Editing a minibinder against a Bradyrhizobium DUF559 domain-containing protein

Target sequence: MNMEYFDSSDTDELTATGFKPFSACLAEAVDFAAMAREIGPGCDSPIEVSLGVRIRKALRVVGDETLTCQPRYFLDRYIYDLAISRKGRPFPMIIVECDGKDFHSSPEQRQNDAKKSKLAASKGIVLLRFIGSEIHCAPDDCLAKILQTMRFMRPAQLTQAQCDLLDAAGIKRHPPLRSYEPDW

Starting binder: MIPRFPPEKRERLIEILRQAIPIFEEVMDSVRRLIRQSGDGGSADLRAFLERLRRGYEIAKELERQLEAQ

The starting design is a 70-residue minibinder that lays two helices against a largely helical face of the target. Helix 1 runs from the target's Glu13 and Phe6 past Ala29 to Phe32 and Pro46, while helix 2 returns from Arg54 past Glu28 to Phe22 and Phe19. All structures and outcomes here are computed predictions, with no binding measured. Each candidate is compared with the parent sequence, meaning the best binder design so far.

1. D45K changes the binder's Asp45, which forms a salt bridge with target Arg54 and touches Pro139. The variant is predicted to be a far worse binder than the parent sequence. No reliable bound arrangement emerges, probably because an attractive charge pair becomes two positive charges.

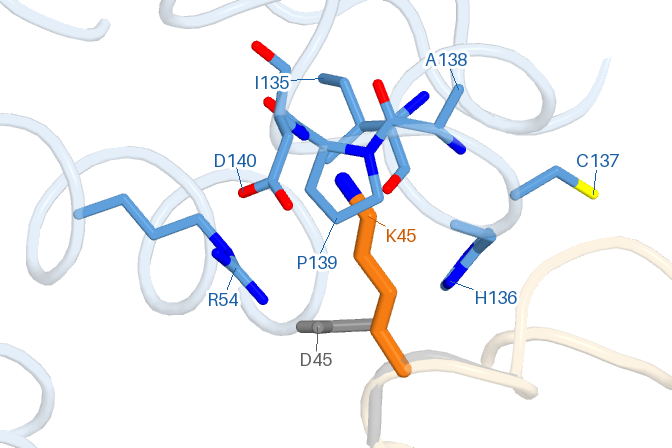
D45K near target Arg54 and Pro139, with the old side chain gray, the new one orange and target residues blue. Each close-up shows one of several predicted models, with close polar atoms joined by dashes; the text follows the consensus of the predictions, so the two can differ.

2. V27R replaces a valine nestled against target Ala29, Phe32 and Ala33. This edit is expected to weaken binding sharply. The binder has no convincing placement, suggesting that this snug, nonpolar spot cannot accommodate a long, charged side chain.

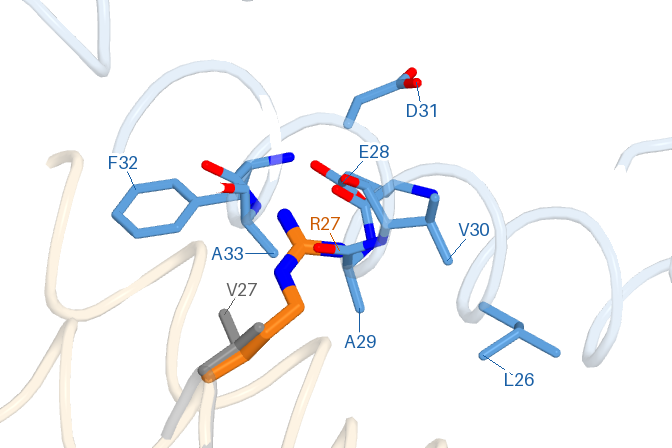
V27R beside target Ala29, Phe32 and Ala33.

3. I23V shortens an isoleucine touching target Met3, Phe6, Ala29 and Val30. The modelled grip is about as tight as before. Valine keeps Ala29 and Val30 and trades the others for Met1, apparently preserving enough hydrophobic contact. The edit is not kept.

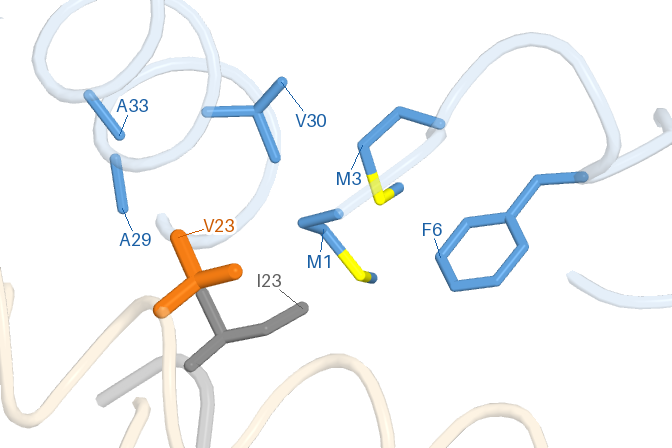
I23V among target Met1, Met3, Phe6, Ala29 and Val30.

4. A60K alters an alanine resting against target Phe22. The edit greatly weakens predicted binding. The complex cannot be placed with confidence; lysine likely crowds the ring where a methyl group fits.

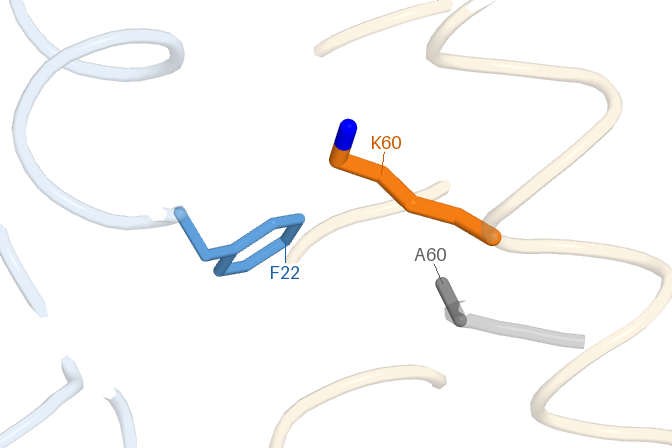
A60K next to target Phe22.

5. Consider L34K, at a leucine contacting target Phe32 and Pro46. Computed affinity is much lower than the parent sequence's. Lysine retains only Pro46, and its charge is probably costly beside this nonpolar patch.

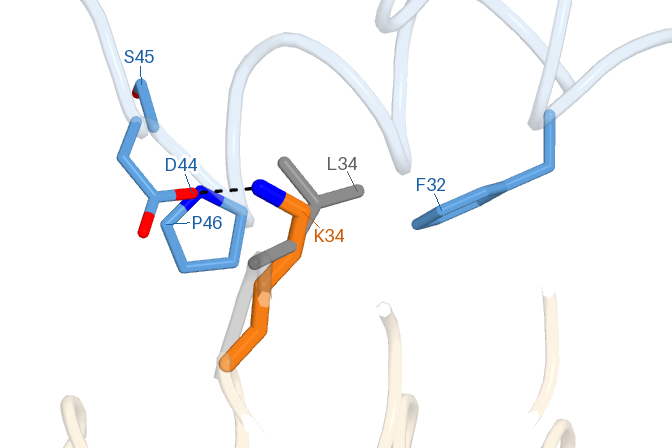
L34K near target Phe32 and Pro46.

6. I23A returns to the isoleucine lying on target Met3, Phe6, Ala29 and Val30. The variant is predicted to be a far worse binder. Alanine reaches only Met3, and binder Ala20 and Val27 lose target Leu26 and Ala29, respectively. Since valine is tolerated, alanine seems simply too small.

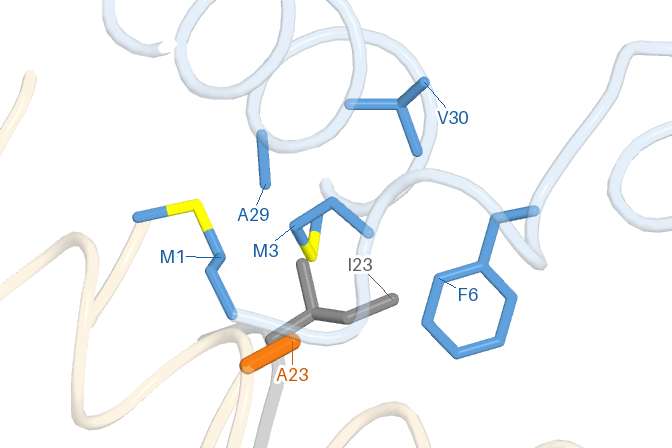
I23A with target Met3, Phe6, Ala29 and Val30.

7. A20G and R52M change an alanine against target Phe6 and Leu26 and an arginine paired with target Glu28. Together they are expected to weaken binding. Glycine only grazes those partners, while methionine lies against Cys25 and Glu28 without a salt bridge. Either loss could matter, as could glycine's tendency to destabilize helices.

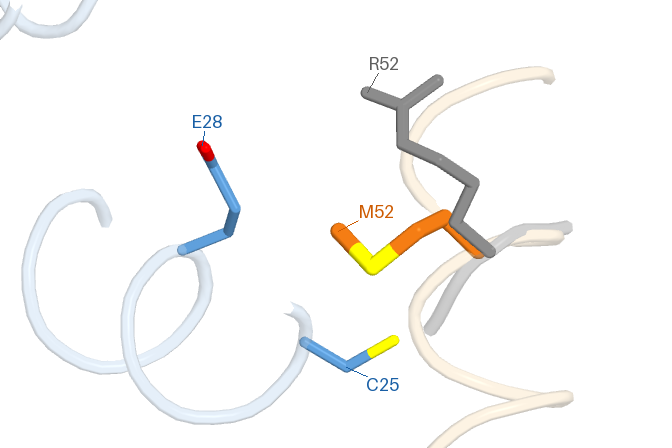
R52M beside target Cys25 and Glu28.

8. R12L replaces an arginine that forms a salt bridge with target Asp10. The predicted grip is essentially no tighter or looser. Leucine finds no lasting partner, so this peripheral charge pair appears dispensable. The parent sequence stays unchanged.

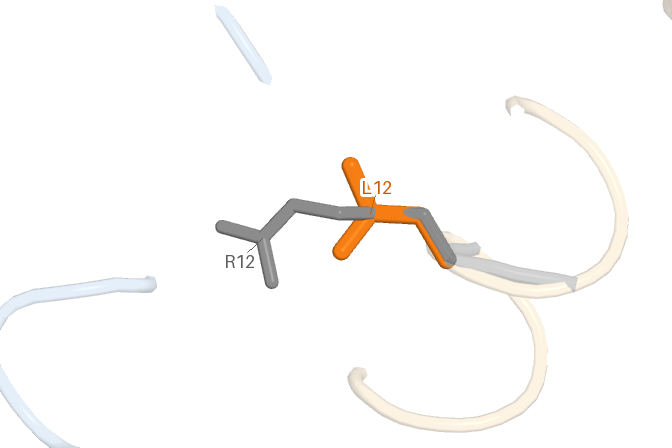
R12L, with no target residue near enough to draw.

9. R12W and R52Y replace the arginines paired with target Asp10 and Glu28, respectively. The combination weakens modelled binding. Tryptophan touches target Glu13, and tyrosine contacts Cys25 and Glu28, hydrogen bonding to the Cys25 backbone. Given the neutral R12L result, losing the Glu28 bridge is the likelier cause, though tryptophan may contribute.

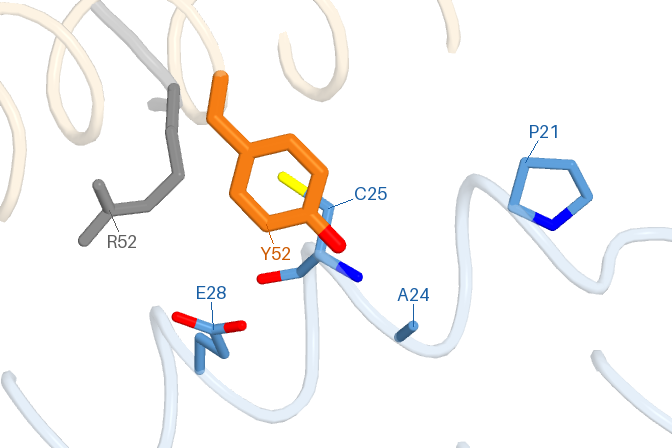
R52Y near target Cys25 and Glu28.

10. Consider A20F with F24I: the alanine touches target Phe6 and Leu26, and the phenylalanine spans Phe22, Cys25, Leu26 and Ala29. Predicted affinity falls steeply. Both new side chains reach only Leu26. Added bulk at position 20 may hold the helix away, while isoleucine may cover too little surface; their effects cannot be separated.

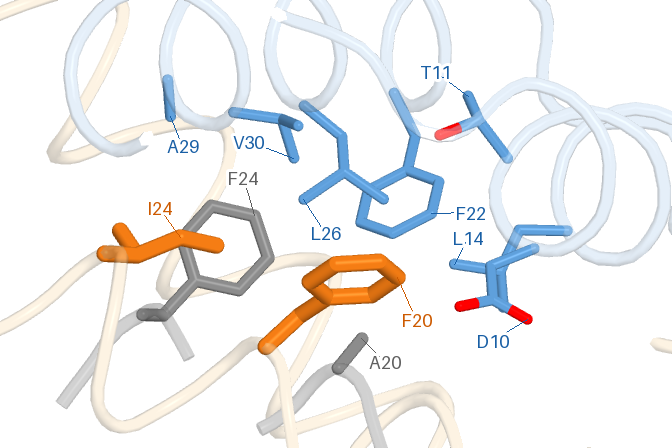
A20F and F24I around target Phe22, Leu26 and Ala29.

11. L46F enlarges a leucine that only brushes target His136. The variant is predicted to be a far better binder than the parent sequence. Phenylalanine settles against target Ser50, His136 and Pro139, plausibly filling underused space, although a few contacts elsewhere disappear. L46F is carried forward in the new parent sequence.

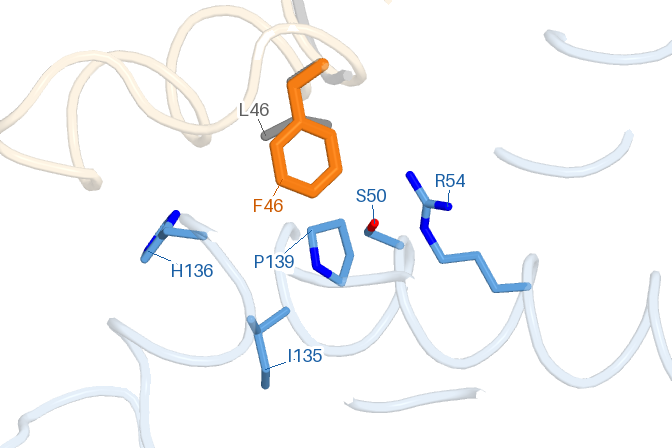
L46F by target Ser50, His136 and Pro139.

12. L63M changes a leucine now touching target Leu14 and Phe19. It is expected to leave binding about as is. Methionine keeps Phe19 and exchanges Leu14 for Phe22, seemingly an even hydrophobic trade. The edit is not retained.

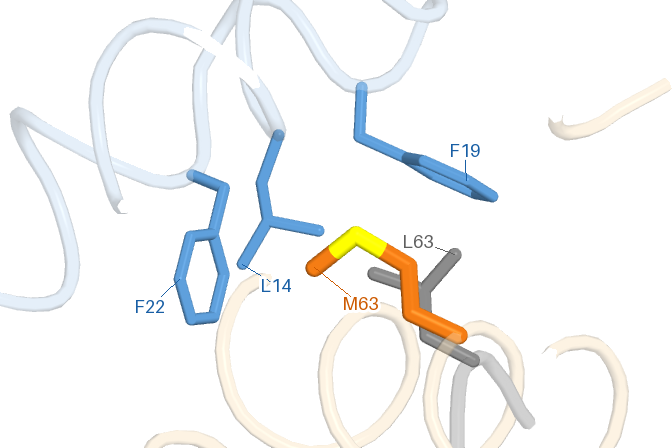
L63M among target Leu14, Phe19 and Phe22.

13. I23L and L34Y come together; in this parent sequence, the isoleucine touches target Ala29, and the leucine touches Pro46, Ile47 and His136. The modelled grip is tighter than before. The binder shifts, with its Leu23 reaching target Phe6, Ala29 and Val30 and its Tyr34 covering Phe32, Ser45, Pro46 and Val49. Binder Gln37 gains a hydrogen bond to the target's Gly42 backbone, while binder Phe46 leaves His136. Broader packing probably helps, but neither edit can be credited alone. Both join the parent sequence.

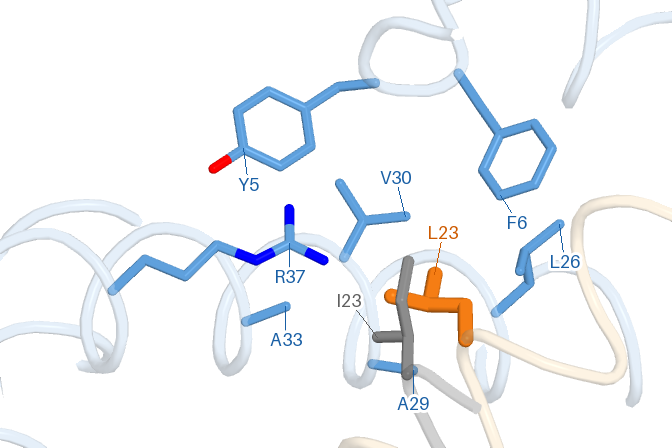
I23L near target Phe6, Ala29 and Val30.

14. A20R and F49W replace an alanine on target Phe6 and a phenylalanine against Glu28 and Phe32. The pair greatly weakens predicted binding. Arginine gains a salt bridge to target Asp10 and tryptophan a hydrogen bond to Glu28, but the binder moves, and its Leu23 loses target Phe6 and Ala29. The extra bulk may disrupt more packing than the polar bonds repay.

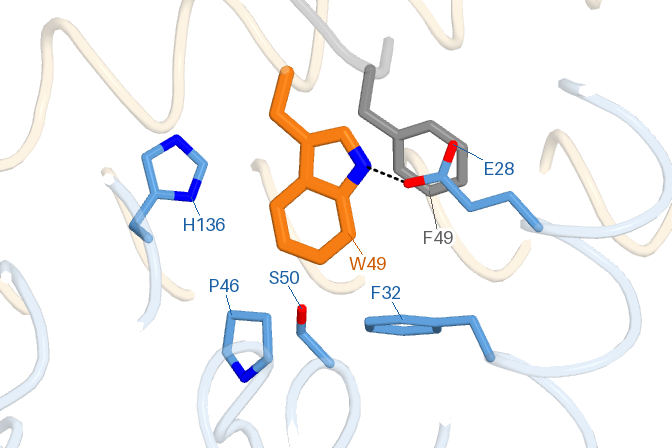
F49W beside target Glu28, Phe32 and Ser50.

15. Consider L13E with F49H, changing a leucine that skims target Glu13, Leu14 and Thr17 and the phenylalanine on Glu28 and Phe32. Computed affinity is greatly lowered. The binder shifts, its new glutamate has no stable partner, and histidine touches target Phe32 and Pro46. Negative charge near the target's Glu13, or a smaller, more polar ring against Phe32, could be responsible.

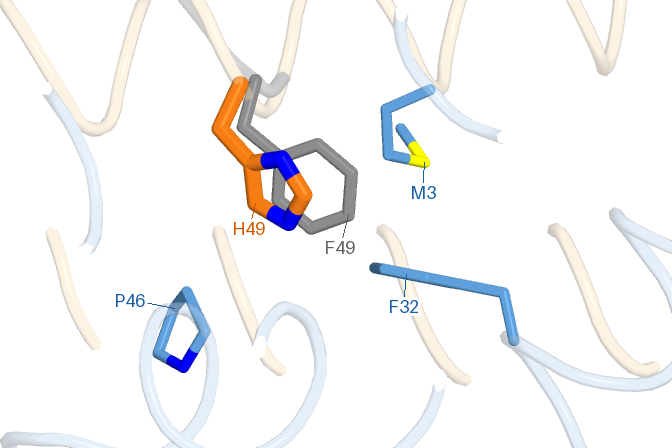
F49H near target Phe32 and Pro46.

16. L23R and L63Y alter the leucine on target Phe6, Ala29 and Val30 and the one on Phe19. The variant is predicted to be a far worse binder. Arginine contacts only target Met3, while tyrosine keeps Phe19 and hydrogen bonds to the Gly18 backbone. Lost hydrophobic packing at position 23 is the likelier culprit, echoing I23A, though it is not isolated here.

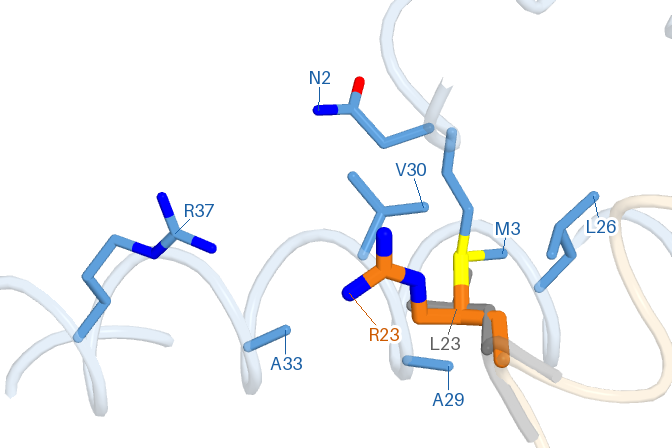
L23R near target Met3, Ala29 and Val30.

The best design overall is candidate 13, carrying I23L, L34Y and L46F. It is predicted to bind far better than the starting design, with a confidently modelled interface.

Final binder: MIPRFPPEKRERLIEILRQAIPLFEEVMDSVRRYIRQSGDGGSADFRAFLERLRRGYEIAKELERQLEAQ

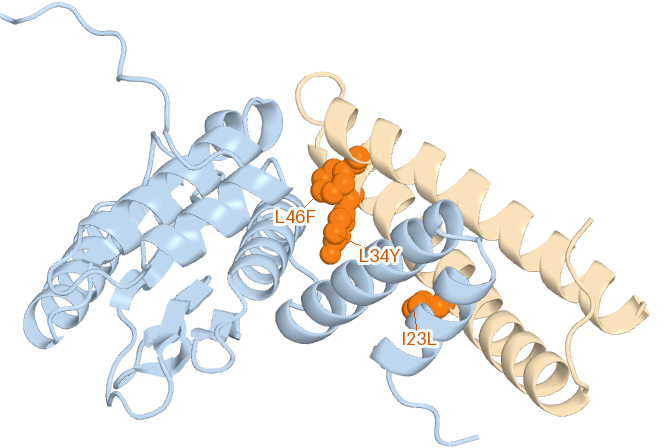
The final complex, with the target pale blue, the binder pale orange and side chains that differ from the start as orange spheres.

For this target, the predictions favor a well-fitted hydrophobic core along both binder helices. Position 23 suits a medium-sized aliphatic side chain against target Ala29 and Val30, while the binder's Val27 and Ala60 appear to need to stay compact and uncharged. Phenylalanine at binder position 46 gives the clearest single gain, and tyrosine at 34 is favored alongside Leu23. The binder's Ala20, Phe24 and Phe49 are best retained, though the evidence comes only from paired edits.

Among charges, the predictions support keeping binder Asp45 opposite target Arg54 and, less certainly, binder Arg52 opposite target Glu28. Binder position 12 tolerates leucine, and 63 tolerates methionine. The edits to avoid are those that put charge against the nonpolar face, shrink position 23 to alanine, or gain polar bonds at the expense of core packing.